A nanobody against a bacterial anti-sigma factor antagonist

Target, anti-sigma factor antagonist: MGVDGQLIVGNRHELKQKVLDALDDGERKFLIDFASTGYIDSSGLGVLVSLSKKIREVNGELRLAGLNDDLRTLFELTKLDSLFAINESAEEALAAF

Starting nanobody (VHH): QVQLQESGGGLVQAGGSLRLSCTTSGRLPDGYYVSWFRQAPGEEREFVGAILLVPDFEYYADSVKGRFTISRDNAKNTFYLQMNSLKTEDTAVYYCAAVDLDLYHPDESSYYWGQGTQVTVSS

In silico complex, binder last:
Amino acid sequence: MGVDGQLIVGNRHELKQKVLDALDDGERKFLIDFASTGYIDSSGLGVLVSLSKKIREVNGELRLAGLNDDLRTLFELTKLDSLFAINESAEEALAAF
Amino acid sequence: QVQLQESGGGLVQAGGSLRLSCTTSGRLPDGYYVSWFRQAPGEEREFVGAILLVPDFEYYADSVKGRFTISRDNAKNTFYLQMNSLKTEDTAVYYCAAVDLDLYHPDESSYYWGQGTQVTVSS
């Protein structure tokens, strides 16, 4: 799954619902690609953490990929880089499933 | 501008407990991510734990997991670090820090830092 533009209040519900629907359909391996995303706010981060927890509860996998340098710095600053499996690109993340 | 002030540090015997407070200059918007760090003399600053707005989500470094707990009191604009079962290696200056994820700018440091409060754990 990709996130276009920004992961903010206006689009976080769409991402959350798509992942929840996929979980209900039996999907267990998820990739969120940030290649087109330059910004994340607190609501978007909260959604990511919530989805990670729900995916883990059913023994699924969640990987993030395509973080630009600014987002990588944010994840390092907050130490969220230790909570998520992060790959440089979507291709690398898909190979690691 | 957000100002943070830590308090509650002091001298405590190993096995004891302390509660640190981090009081903010005003109510923090829901977009803030609040963290605790510590730094012992001659060492790099170490992450201790953080609290997010999602229900029941707290995140702690392995070295303190199960012993330290972060909580908040919105009426008092205060975040707490409850430290139990203290060890001599917990001796450090403890800092609270906050970042506004809604206003985060990629080219600048976004953490607001307190001045720190000393915790000394004696054997």
């Amino acid at each position: 799954m990709g996130v276009d533009g920004q992961l903010i209040v206006g689009n976080r519900h769409e991402l959350k619902q798509k992942v929840l629907d996929a979980l209900d359909d039996g999907e267990r391996k998820f990739l969120i690609d940030f290649a087109s995303t330059g910004y994340i706010d607190s609501s978007g981060l909260g959604v990511l953490v919530s989805l990670s927890k729900k995916i883990r509860e059913v023994n699924g996998e969640l990987r993030l990929a395509g973080l630009n340098d600014d987002l990588r710095t944010l994840f390092e600053l907050t130490k969220l880089d230790s909570l998520f499996a992060i790959n440089e690109s979507a291709e690398e993340a898909l190979a690691a499933f | 501008q957000v100002q943070l002030q830590e308090s509650g540090g002091g001298l405590v015997q190993a096995g004891g407990s302390l509660r640190l407070s981090c009081t903010t200059s005003g109510r923090l918007p829901d977009g803030y991510y609040v963290s605790w760090f510590r730094q012992a003399p001659g060492e790099e600053r170490e992450f201790v734990g953080a609290i997010l707005l999602v229900p029941d989500f707290e995140y702690y470094a392995d070295s303190v997991k199960g012993r330290f707990t972060i909580s908040r009191d919105n009426a008092k604009n205060t975040f707490y670090l409850q430290m139990n079962s203290l060890k001599t290696e917990d001796t450090a200056v403890y800092y609270c820090a906050a970042v506004d994820l809604d206003l985060y700018h990629p080219d600048e440091s976004s953490y607001y830092w307190g001045q720190g409060t000393q915790v000394t754990v004696s054997s």

The site was mostly helical, taking in target S42, S43, L45, G46, V49 and S50 on one stretch and D70, T73, L74, L77, T78, L80 and L83 on another, with Y39, D41 and K79 in loops. Residues are numbered sequentially along each chain, not by an antibody scheme. All structures and binding outcomes here were computed, and none was measured.

In the starting model, the binder's CDR1 met target T78 through Y33, and framework F47 lay against target K79. In CDR2, L52, F57 and Y59 covered target L45, V49, K79 and L83. In CDR3, L101 and D102 sat around target D41 and S42, while Y104, P106 and Y111 reached target L74, D70 and L77, respectively. Each variant was made from the current lead, initially this design, and compared with it.

D102H, in CDR3, was predicted to bind about as tightly as the start and was not kept. The aspartate had hydrogen bonded to the side chain and backbone of target S42, and through its own backbone to target Y39, but it also sat near the like charge of target D41. Histidine only grazed Y39. The pose shifted, moving binder F57 from target V49 and L83 to G46 and S50. Relief of the repulsion, or the new pose, may have offset the lost bonds.

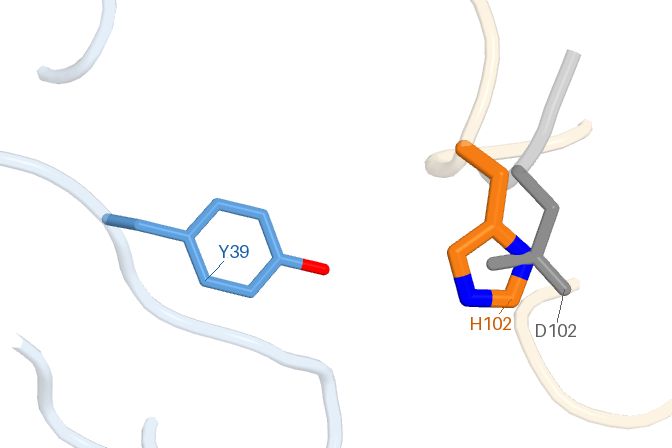
D102H beside target Y39, with the old binder laid onto the new pose, the old side chain in gray, the new one in orange and target residues in blue. In every panel, a dashed line is a polar contact in that particular model; the text goes by what most predictions agree on, which may be fewer bonds.

D102G also left predicted binding about the same, and the lead stood. Glycine made no lasting contact with the target, and the pose shifted again, with binder L101 leaving target S42 and L45 for T78. In this background, the aspartate's hydrogen bonds seemed to give little net advantage.

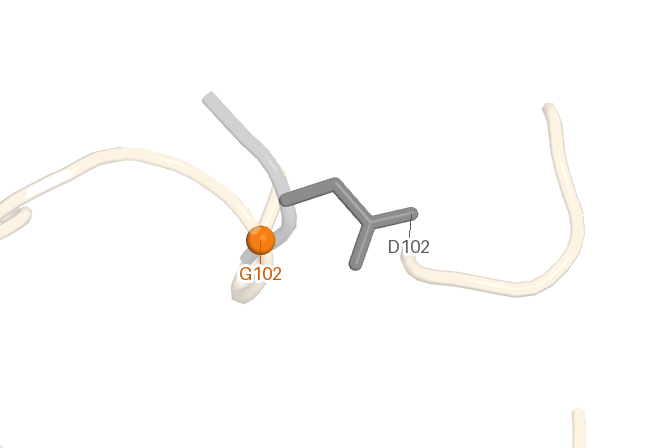
D102G, with the old binder laid onto the new pose and no target residue near enough to draw.

Y33L, in CDR1, was predicted to bind far more tightly and became the current lead. Tyrosine had rested against target T78 and hydrogen bonded to its backbone, whereas leucine kept only the packing. CDR3 resettled too: binder L101, H105 and P106 gained contacts with target T78, D70 and L77, respectively, while L101 left target L45 and L74, and binder Y104 also left L74. The smaller nonpolar side chain may have let the binder seat better around T78, outweighing the lost bond.

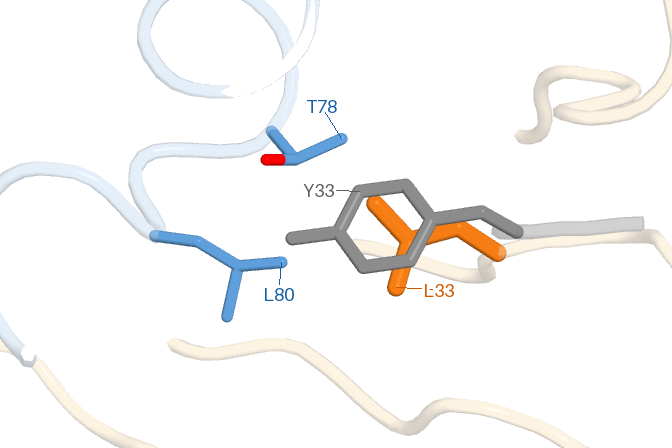
Y33L with target T78 and L80.

With D102T, the new lead was predicted to bind more weakly, so the edit was dropped. Threonine lost both hydrogen bonds to target S42 and found no stable partner. The pose shifted, and binder L52 and F57 came off target V49. The earlier neutral replacements had been made with Y33 present, so the aspartate may have mattered more once L33 was in place, although the substituted residues also differed.

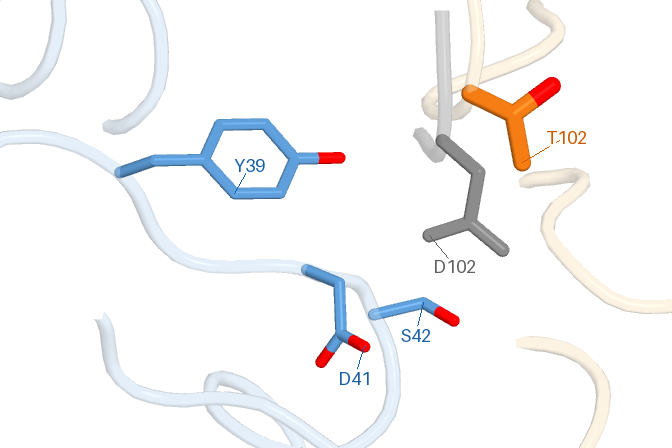
D102T with target Y39, D41 and S42.

The CDR1 variant G31I was predicted to bind more weakly and was set aside. Glycine had just brushed target S42, and isoleucine made no steady contact despite its size. Binder D102 lost a hydrogen bond to S42, and binder L52 and L101 lost their packing against target V49 and T78. A bulky, branched residue here probably disturbed its neighbours.

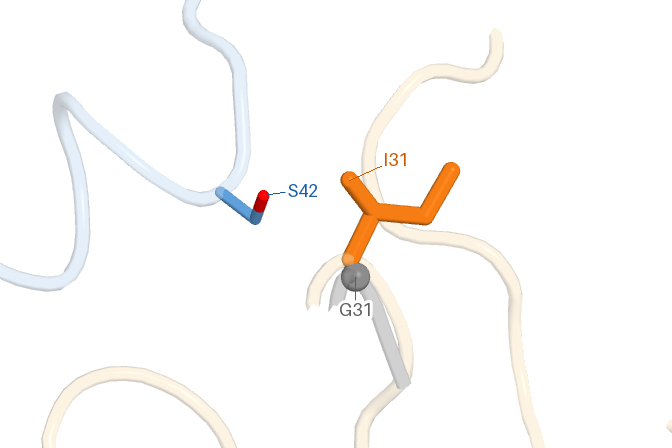
G31I with target S42.

E108I, in CDR3, made no real difference to predicted binding and was not carried forward. Glutamate had lain against target L77, and isoleucine did not hold that contact. The loop traded partners, with binder Y104 picking up target L74 and L77 as binder L101, H105 and P106 lost contacts. These changes may have roughly cancelled.

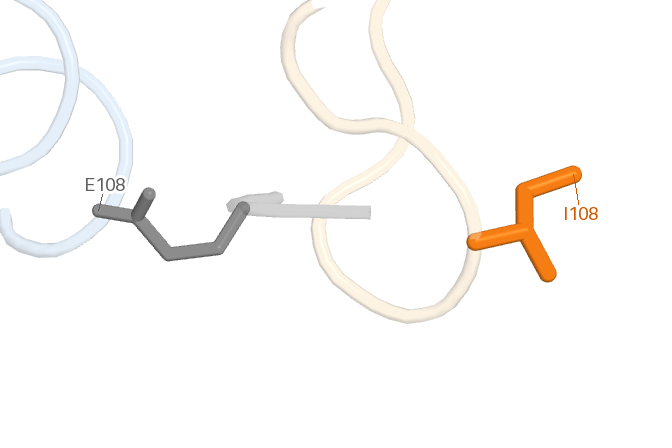
E108I, with the old binder laid onto the new pose and no target residue within drawing range.

Y104R, also in CDR3, was predicted to bind more tightly, making Y33L/Y104R the current lead. The tyrosine had been without a steady target contact in the Y33L design. Arginine packed against target Y39, while binder H105 let go of target D70. Arginine's long, flat-ended side chain suits an aromatic partner, and its positive charge may also have suited a site bearing D41 and D70, though no salt bridge was seen.

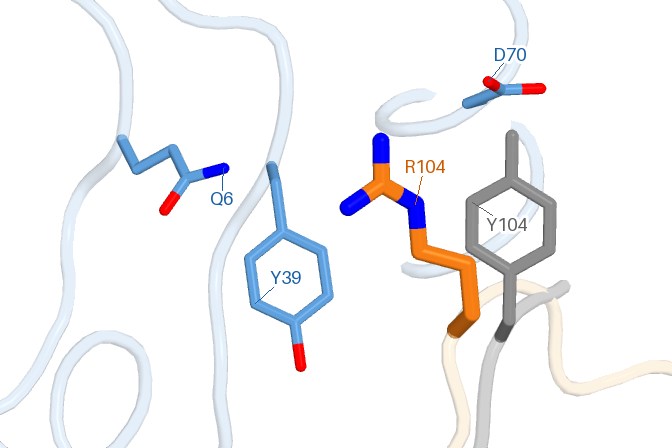
Y104R with target Q6, Y39 and D70.

At the neighbouring position, L103W was predicted to bind more weakly, and leucine stayed. Both residues only skimmed target Y39, so the larger ring added no direct packing. Elsewhere, binder P55, Y59 and P106 lost contacts with target V49, T78 and L77, while L101 and P106 gained target L45 and D70. The cost was apparently indirect.

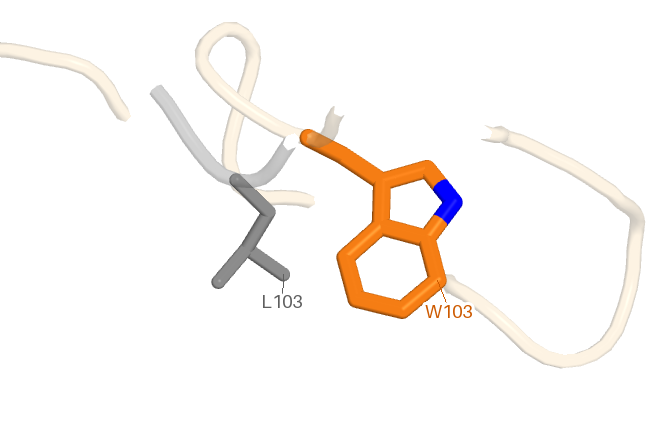
L103W, with no target residue close enough to be shown.

F57W, in CDR2, gave a variant predicted to bind more weakly, which was not kept. Phenylalanine had sat against the nonpolar target residues V49 and L83. Tryptophan retained both and reached target K53 as well, while binder P55 lost V49. The contacts alone did not explain the result, though the larger ring may have fitted this patch less comfortably.

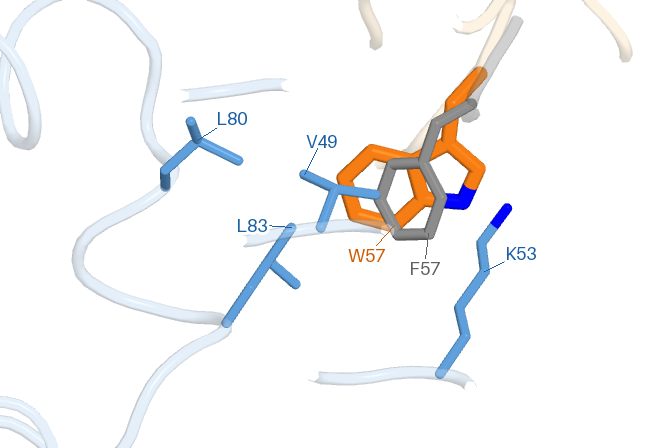
F57W with target V49, K53, L80 and L83.

Y59L, in the same loop, was predicted to bind far more weakly and was discarded. In the current lead, this tyrosine hydrogen bonded to the backbone of target T78 and lay across T78, K79, L80 and L83. Leucine reached only K79. The substitution that had helped at binder position 33 here removed broad packing along with the hydrogen bond, and the variant could not separate the two losses.

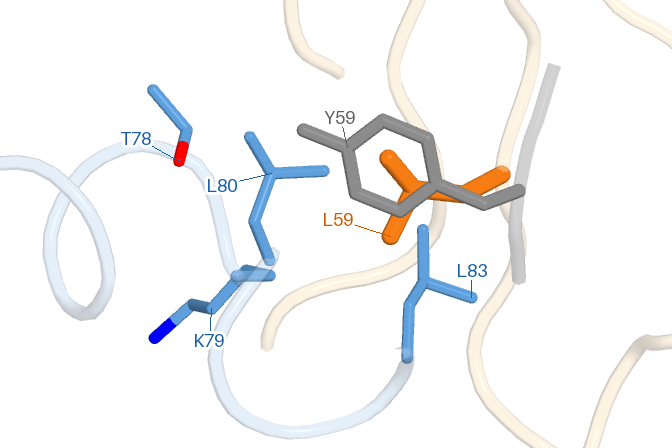
Y59L with target T78, K79, L80 and L83.

Predicted binding was essentially unchanged by G31S, so the lead kept its glycine. Serine brushed target S42 just as glycine had, and no other contact changed. Taken with G31I, this suggested that the position had room for a small side chain but not a bulky one.

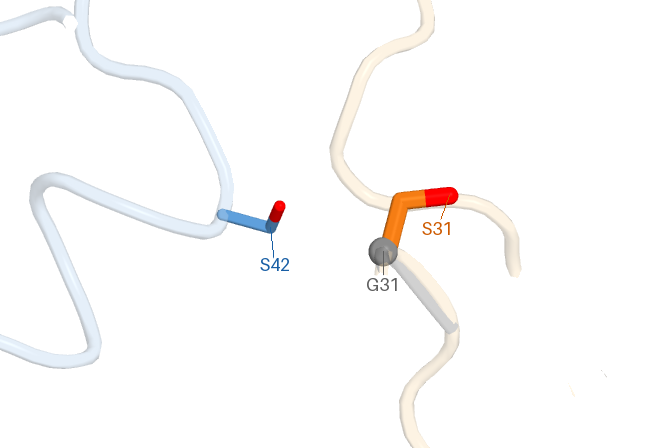
G31S with target S42.

The CDR3 variant L101Y was predicted to bind far more weakly and was dropped. Leucine had touched target S42 and T78. Tyrosine kept S42 and reached target L45 and L74, but it gave up T78, and binder Y59 also lost its packing there. The ring may have unsettled the fit around T78, a loss that new hydrophobic contacts did not repay.

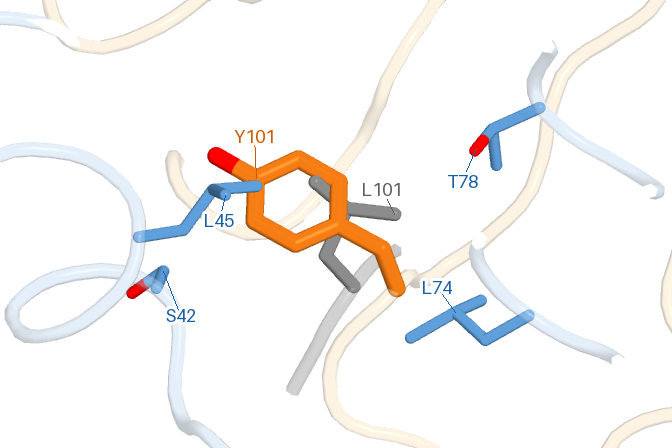
L101Y with target S42, L45, L74 and T78.

With D102F, the nanobody was predicted to bind far more weakly, and the lead was unchanged. Phenylalanine leaned on target D41 but lost the hydrogen bonds to target S42 and Y39. Removing the like charge evidently could not make up for placing a large nonpolar ring in this polar corner.

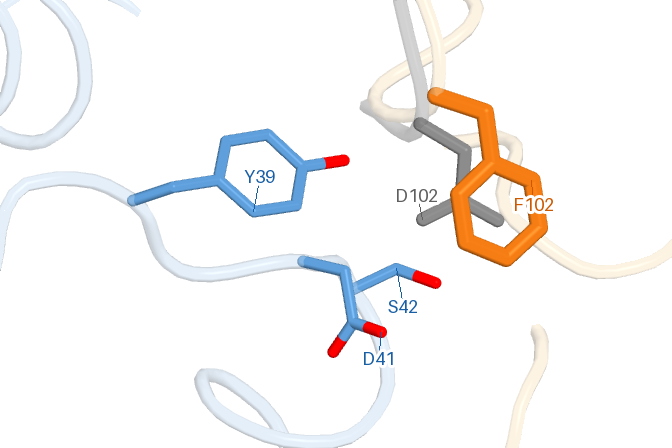
D102F with target Y39, D41 and S42.

D102S was predicted to bind more weakly and was not kept. Although small and able to hydrogen bond, serine reproduced none of the aspartate's bonds and made only glancing contact with target Y39. Alongside D102T and D102F, this suggested that in designs carrying L33 the bonds to target S42 were worth the nearby repulsion from D41.

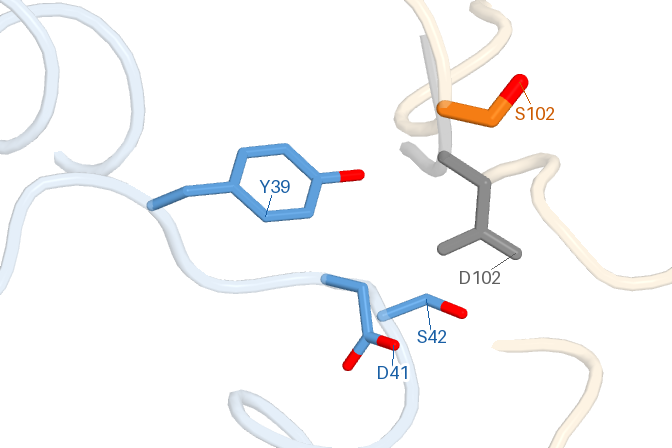
D102S with target Y39, D41 and S42.

D107G, further along CDR3, was predicted to bind on a par with the current lead, which was retained. Aspartate and glycine each made only marginal contact with target L77, and the other contacts held. This side chain appeared to contribute little to the interface.

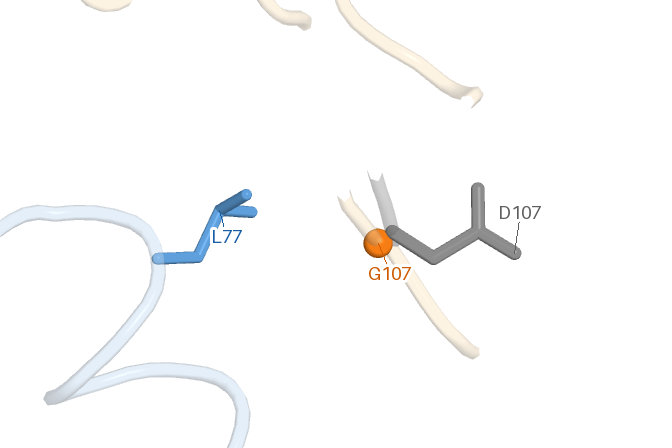
D107G with target L77.

P55A, in CDR2, was predicted to bind more tightly and joined Y33L/Y104R in the current lead. Proline had pressed against target G46 and V49, whereas alanine only lightly touched G46, V49 and S50. Binder L101 also lost its contact with target S42. These losses did not account for the gain, but a smaller residue free of proline's backbone constraint may have let the loop sit more easily along the helix.

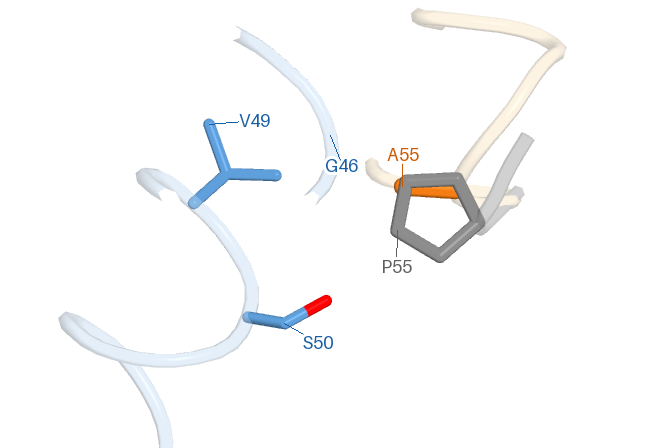
P55A with target G46, V49 and S50.

Y111I, in CDR3, left predicted binding about where it was and was not adopted. Tyrosine had packed against target L77 and hydrogen bonded to its backbone. Isoleucine preserved the packing without the bond, which suggested that nonpolar contact was enough here.

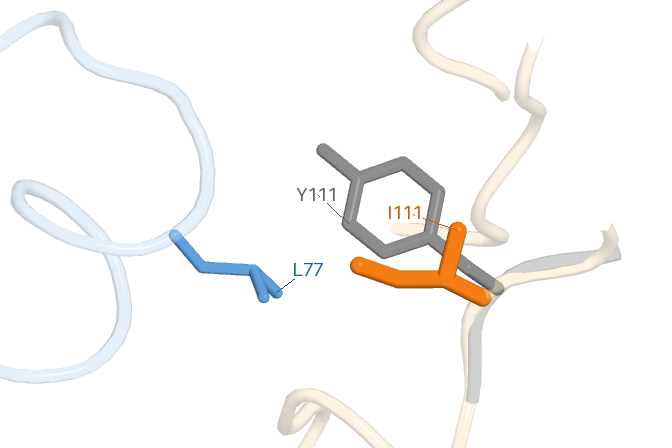
Y111I with target L77.

The best design overall was Y33L/P55A/Y104R. It was predicted to bind far more tightly than the start, and its interface was modelled with confidence.

Final nanobody: QVQLQESGGGLVQAGGSLRLSCTTSGRLPDGYLVSWFRQAPGEEREFVGAILLVADFEYYADSVKGRFTISRDNAKNTFYLQMNSLKTEDTAVYYCAAVDLDLRHPDESSYYWGQGTQVTVSS

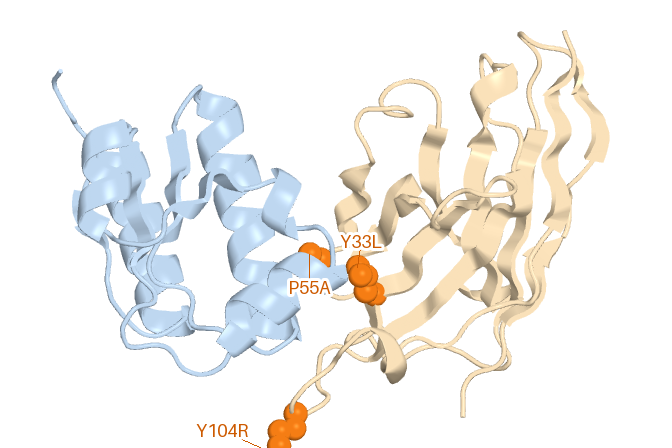
The whole final complex, with the target in pale blue, the binder in pale orange and the side chains that differ from the start as orange spheres.

The predictions favored a binder fitted closely around target T78. That meant leucine rather than tyrosine at binder positions 33 and 101, and tyrosine at 59, where it bonded to the T78 backbone and spread over target K79, L80 and L83. Nearby, binder F47 met K79, while L52 and F57 covered the nonpolar surface of target L45, V49 and L83, with phenylalanine preferred to tryptophan at 57 and alanine to proline at 55. At the polar end of the site, designs carrying L33 favored aspartate at binder 102, hydrogen bonded to target S42. Arginine was preferred to tyrosine at binder 104, although its packing against target Y39 was not among the final model's contacts.

Around target L77 the predictions were tolerant, accepting the single edits tried at binder 107, 108 and 111, and binder 31 could be either glycine or serine. What they disfavored was trimming binder Y59 to leucine, replacing D102 once L33 was present, and adding substantial bulk at binder 31, 57, 101 or 103, even where the larger side chain reached more of the target.